Designing a nanobody against ribosomal protein bS20

The target is small ribosomal subunit protein bS20 from Candidatus Omnitrophota: MPQRKCASKRLRVDKTRSLANAEKRSQIKKEIKNFRSLVTQGKIDEAKAQLKAVFAKLDRAVSKGILHKNTASRRKSYLSRVLNKKA

The starting nanobody, numbered sequentially along its chain, is: QVQLVESGGGVVQPGRSLRLSCAASGSISNIFIMGWYRQAPGKQRELVASIFDVYGRTNYADSVKGRFTISRDNSKNTMYLQMNSLKPEDTAVYYCYASSLNLRLRLSLSIYDYWGQGTQVTVSS

Computed backbone of the complex, before any changes:
Amino acid sequence: MPQRKCASKRLRVDKTRSLANAEKRSQIKKEIKNFRSLVTQGKIDEAKAQLKAVFAKLDRAVSKGILHKNTASRRKSYLSRVLNKKA
Amino acid sequence: QVQLVESGGGVVQPGRSLRLSCAASGSISNIFIMGWYRQAPGKQRELVASIFDVYGRTNYADSVKGRFTISRDNSKNTMYLQMNSLKPEDTAVYYCYASSLNLRLRLSLSIYDYWGQGTQVTVSS
């Protein structure tokens, strides 16, 4: 019973943290979708500002342990390549 | 370090057409937005048309919709503005605009804006 109780508490804490992190990742995806909408509307200055905000949210997510730094770096690199590929 | 050179401006009668060109050179692989702005005497510079390369989306100011068409030559780094049914209100200096996006060391985002020197468009009788 005590060993089960201790393991069950850790499992609940891990599950709660995982769900919170998933929600934060979902919020980042919504901000990226908002950026694409601003592009579609032709709002150049707002789109540039939103892109900077997305990068800042990725950095904050790393500092808060929501994302691993390698994951955030891959997302930043991917966004940059997609936006730059039409030379 | 992007250079933008406009051409194609001139003096035309109302109802006529002009085609502006903007040639981009230098470190152009990072350009993700191109567009045209114009500035009439005594007015603020305004966006006329824009294109985002990655999504192929074009946008127009309400005052030019249906008359102006922005396009890009896929084999060149040249953007065009086809201006049809020109009106005296279209008289302005037209500026080519581009924005580039770079990641620096430590994945820091940099966004740079570039402007051409402008080409005069005059629509008058």

All structures and effects described here come from computation, and none was measured in an experiment.

What happens when the binder receives I33R in CDR1? Predicted binding is greatly reduced relative to the starting design, our reference. The isoleucine rests against the target's I44, whereas the arginine version cannot be placed with confidence. A long, charged side chain probably suits this hydrophobic contact poorly.

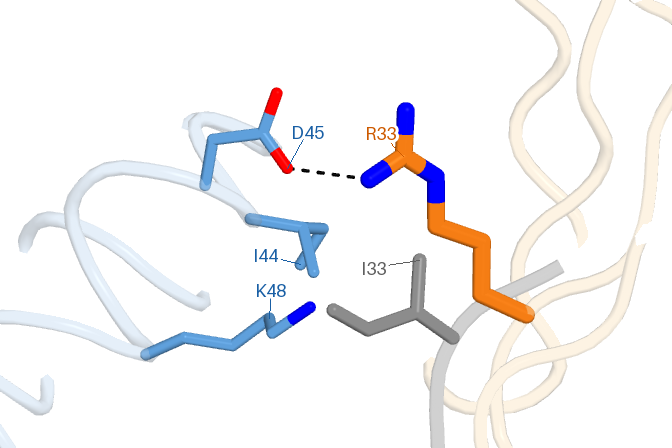
I33R is shown with target I44, D45 and K48, with the old side chain in gray, the new one in orange and the target's residues in blue. Here and below, any dashes link polar atoms that lie close in one sampled model; only those that persist from model to model count as bonds in the text.

How do F32V and I33M in CDR1 fare alongside D113Q in CDR3? They come out far behind in the prediction, with no reliable pose. In the reference, binder F32 and I33 lie against target L83 and I44, and binder D113 forms a salt bridge with target K48. Glutamine lacks that charge, but any of the changes could be responsible.

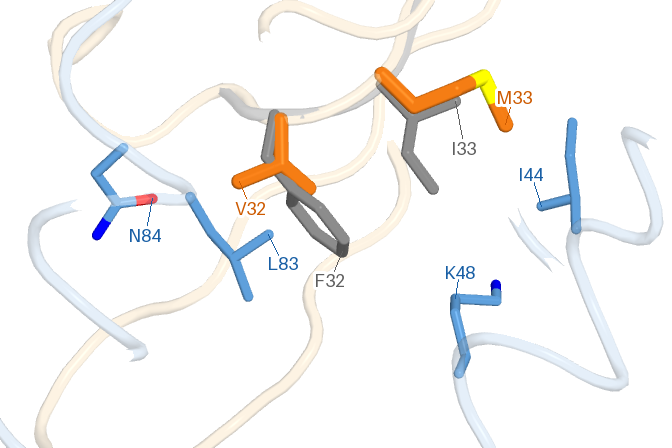
F32V and I33M are laid onto the earlier pose, near target I44, K48, L83 and N84.

What about Y97R, S99A and L103S, all in CDR3? Together they are predicted to impair binding. The pose shifts, and binder residue 97 trades a hydrogen bond to target K48 for a salt bridge to target D45, while both it and the new alanine touch target I44. Serine at 103 holds none of the leucine's contacts with target F55, K76 and S80, a loss that may outweigh the new charge pair.

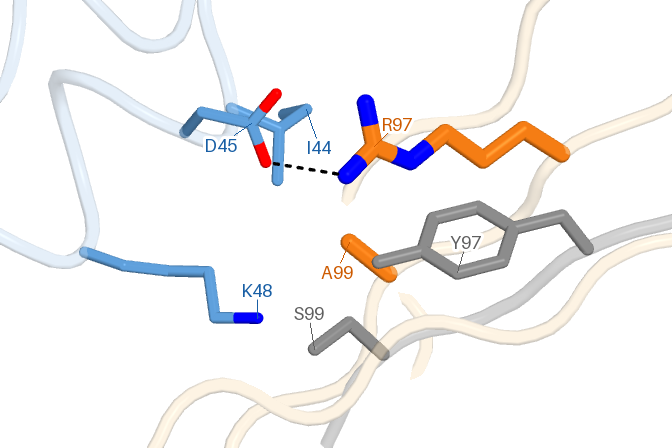
Y97R and S99A appear with target I44, D45 and K48.

Binder S99 only grazes target K48, so what does S99D do? The change is predicted to be very damaging. An aspartate might seem a natural partner for lysine, yet no dependable pose emerges, and the contacts do not explain why.

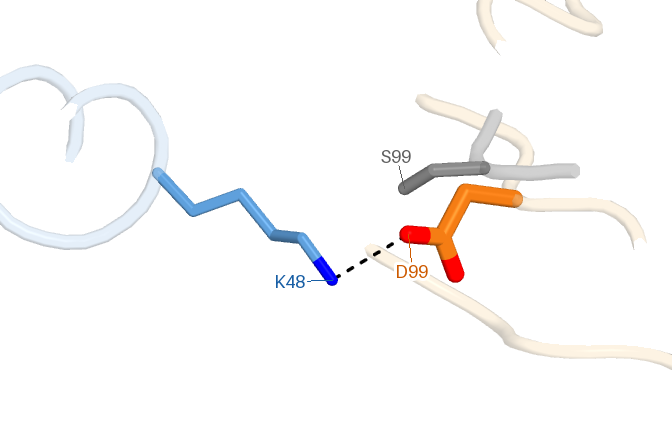
S99D is drawn beside target K48.

What does L101H do in CDR3? Predicted binding is improved, and this design becomes the reference. The leucine touches target L51, S80 and L83; the histidine keeps L83 and forms a hydrogen bond to target N84. Binder F32 now reaches target L51, and binder V54 and Y55 reach target F35. The gain may come from both the polar ring and this extra packing.

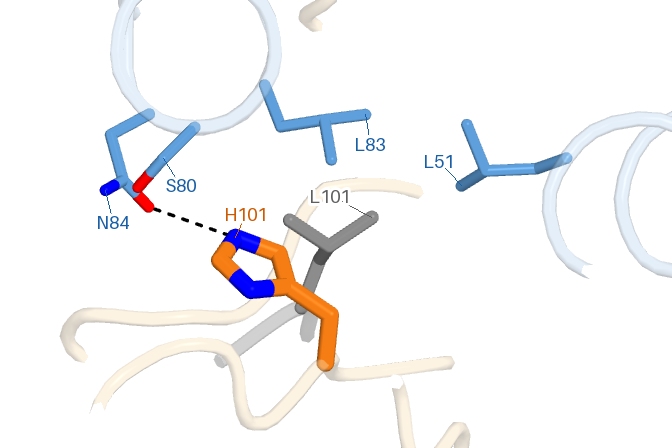
L101H is shown among target L51, S80, L83 and N84.

With H101 in place, how do F52L, V54S and Y55K fare in CDR2? The design is much less likely to bind, by the model. The original side chains cover a largely hydrophobic surface that includes target F35, V39, I44, V82 and L83. In the shifted pose, the leucine meets target R36 and V39, while the serine and lysine merely brush target A87. The loop seems to lose much of its nonpolar grip.

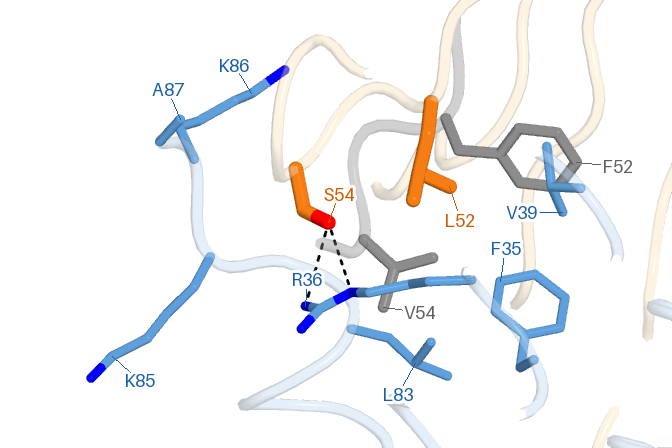
F52L and V54S appear with target F35, R36, V39, L83, K85, K86 and A87.

What follows from I33V in CDR1, which removes a single carbon? Predicted binding is sharply reduced. Valine still touches target I44 but no longer reaches target K48. The binder's I31 also loses its backbone hydrogen bond to target K86, and its D53 loses a salt bridge to the same lysine. Together with the arginine result, this suggests that position 33 needs both hydrophobicity and the right reach.

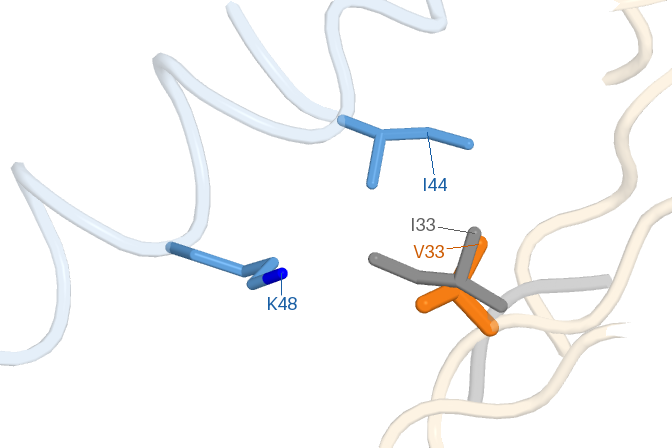
I33V is drawn next to target I44 and K48.

And G56A and R57E in CDR2, joined by I111V in CDR3? This combination comes out behind in the prediction. Binder residue 56 loses a faint contact with target A87. The glutamate keeps target T40, gives up V39 and pairs with R36, while the valine preserves the contacts with target K48 and K52. Binder L47 also leaves target I44. No single cause stands out, but a new salt bridge again brings no overall gain.

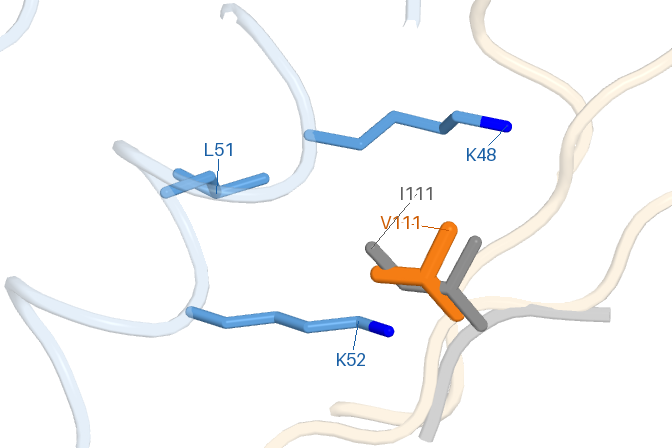
I111V is shown with target K48, L51 and K52.

What is the effect of Y55T and R57F in CDR2 with L109F in CDR3? They are predicted to impair binding severely. Phenylalanine at 109 retains target L51, K52 and F55 and adds L83. However, the threonine abandons the tyrosine's contacts with target F35, R36 and V39 and only skims K86, and residue 57 keeps target T40 but loses V39. The CDR2 losses plausibly dominate.

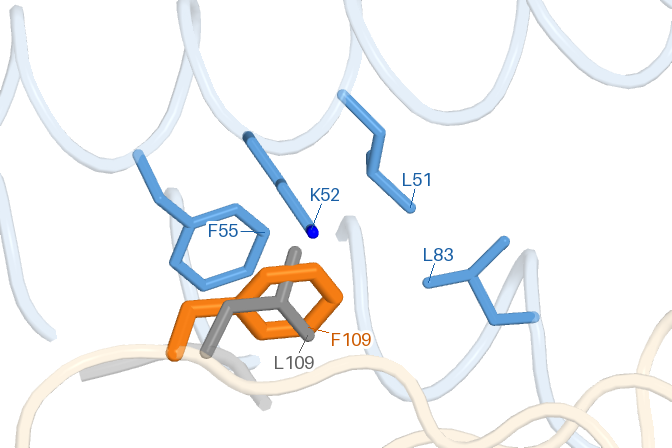
L109F appears among target L51, K52, F55 and L83.

How does V54R fare by itself in CDR2? It falls far behind the reference in the prediction. Valine nestles against target F35, V82 and L83, whereas arginine lies along target K85 and K86 in a shifted pose. Exchanging a compact hydrophobic fit for a positive charge beside lysines is a likely cost.

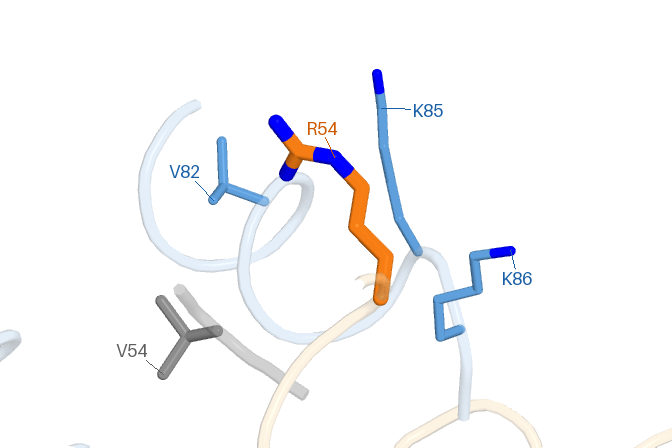
V54R is shown near target V82, K85 and K86, with the old binder laid onto the new pose.

What if I31L and I33V in CDR1 accompany N59Y in CDR2? Binding becomes far less likely, by the model. Binder residue 31 loses its backbone hydrogen bond to target K86, and the valine again falls short of target K48. The tyrosine rests on target Q41 and G42 but lacks the asparagine's hydrogen bond to the backbone of target V39. Since I33V alone is predicted to be very damaging, little can be concluded about its companions.

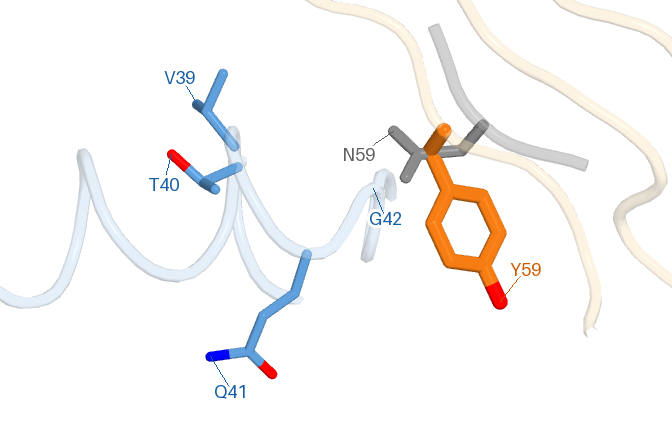
N59Y is drawn with target V39, T40, Q41 and G42.

How do N30D, F52G and H101I, one in each CDR, work together? Predicted binding is greatly reduced, and the pose is uncertain. In the reference, binder N30 hardly meets target N84, but binder F52 spans target V39, G42, I44 and A47. Glycine removes that ring, and isoleucine cannot make the histidine's hydrogen bond to target N84. Either loss could matter.

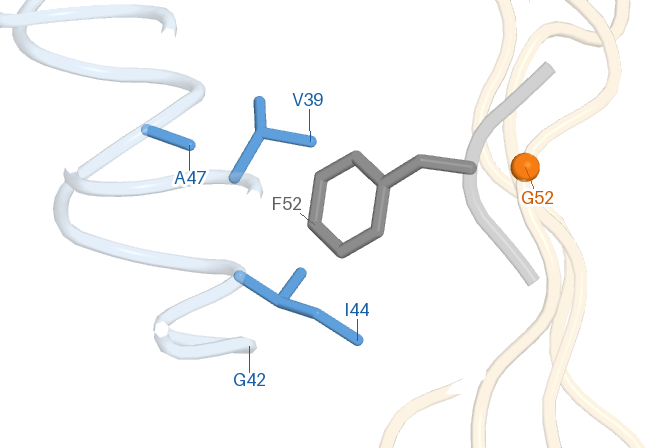
F52G is laid onto the earlier pose beside target V39, G42, I44 and A47.

What of F52M and D53I in CDR2 with L109I in CDR3? The set is predicted to be highly damaging, and no trustworthy pose results. It removes the aromatic ring at 52 and the charge that pairs with target K86, and it alters the branching of the side chain against target L51, K52 and F55. These effects cannot be separated.

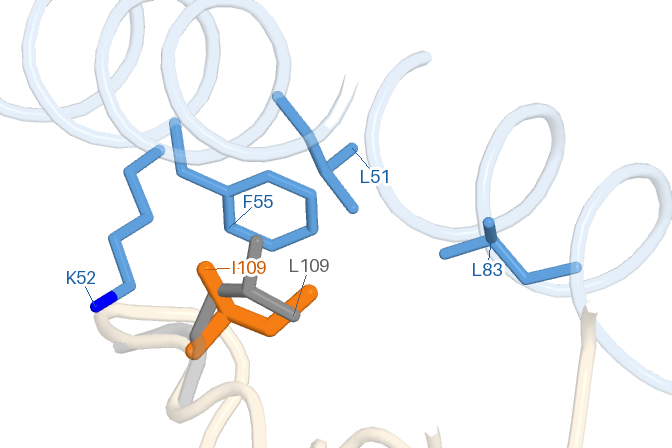
L109I is shown with target L51, K52, F55 and L83.

Where do S50K in CDR2 and L107M and L109Q in CDR3 take the design? It lands far behind in the prediction and cannot be positioned reliably. In the reference, binder S50 only brushes target I44, and binder L107 only brushes target D59 and K76. A lysine near I44, or a polar glutamine replacing the leucine on target L51 and F55, could each be a poor match.

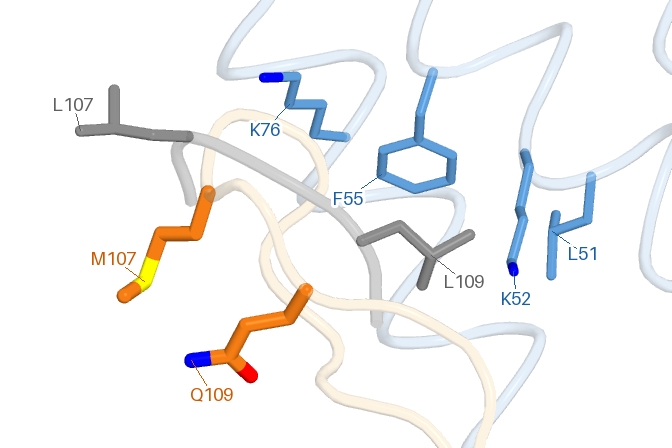
L109Q and L107M are laid onto the earlier pose near target L51, K52, F55 and K76.

What does Y55R do alone in CDR2? It is predicted to impair binding heavily. The tyrosine lies on target F35, R36 and V39, but the arginine makes only glancing contact with target K85. Binder V54 and R57 also lose target F35 and V39, respectively. In this setting, the arginine apparently finds little to replace the ring's packing.

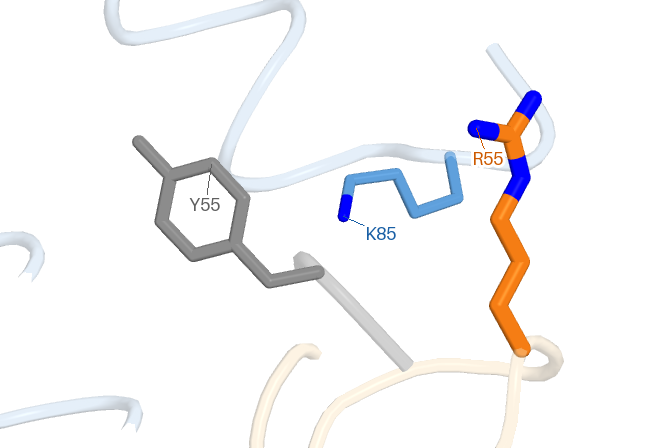
Y55R appears near target K85, with the old binder laid onto the new pose.

And when Y55R comes with D53I in CDR2 and H101L in CDR3? Predicted binding is improved, making this the new reference. The pose shifts, and the arginine now forms a hydrogen bond to the backbone of target K85 and lies against K86 and A87. Isoleucine at 53 gives up the salt bridge to target K86 and has no lasting contact. The restored leucine loses the hydrogen bond to target N84 but sits on S80 and L83, and binder framework residue Y37 gains a hydrogen bond to target D45. Given how Y55R fares alone, the benefit appears to depend on the combination.

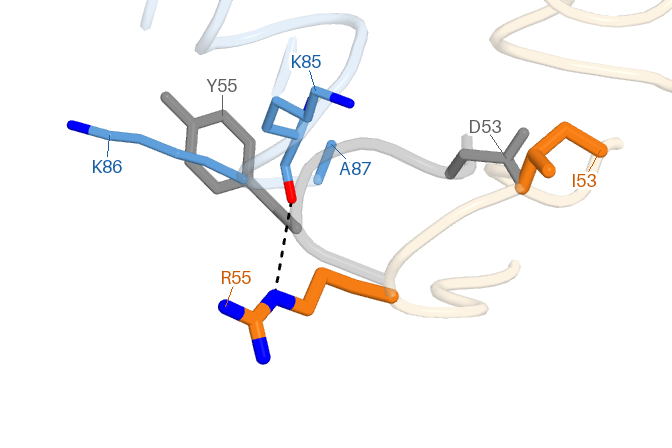
Y55R and D53I are shown with target K85, K86 and A87, with the old binder laid onto the new pose.

This design is the best overall and comes out far ahead of the start in the prediction, although its modelled interface is only moderately confident. With position 101 back to leucine, it carries just D53I and Y55R: QVQLVESGGGVVQPGRSLRLSCAASGSISNIFIMGWYRQAPGKQRELVASIFIVRGRTNYADSVKGRFTISRDNSKNTMYLQMNSLKPEDTAVYYCYASSLNLRLRLSLSIYDYWGQGTQVTVSS

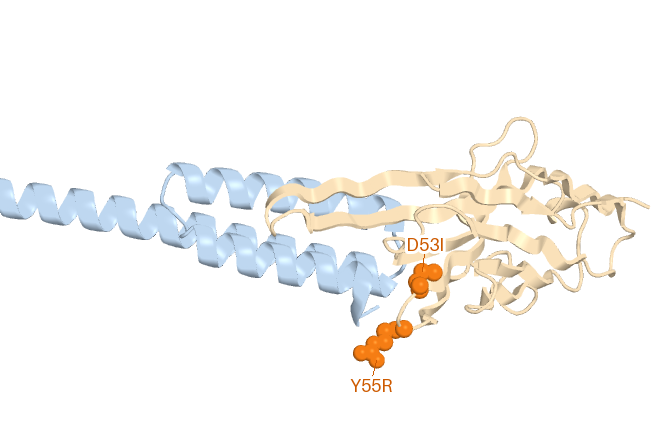
The whole final complex shows the target in pale blue and the binder in pale orange, with side chains that differ from the start as orange spheres.

So what does this target want from a binder? The predictions favor hydrophobic side chains along its helices: binder F32 on target L83, I33 on I44, L103 on F55 and K76, L109 on L51 and F55, and I111 along K48 and K52. Binder position 101 can meet target L83 with leucine or histidine, depending on context. Polar contacts complete the fit, with binder Y97 and D113 holding target K48 and binder Y37 reaching target D45. Apart from I33 and position 101, these CDR residues are changed only in groups and Y37 not at all, so their individual importance is less certain.

In CDR2, the predictions favor keeping F52 and V54, with either tyrosine at 55 against target F35 and V39, or arginine at the target's C-terminal end when I53 and L101 accompany it. They argue against shortening I33, putting arginine at 33 or 54, putting aspartate at 99, and giving up hydrophobic packing in the hope that a new salt bridge will repay it.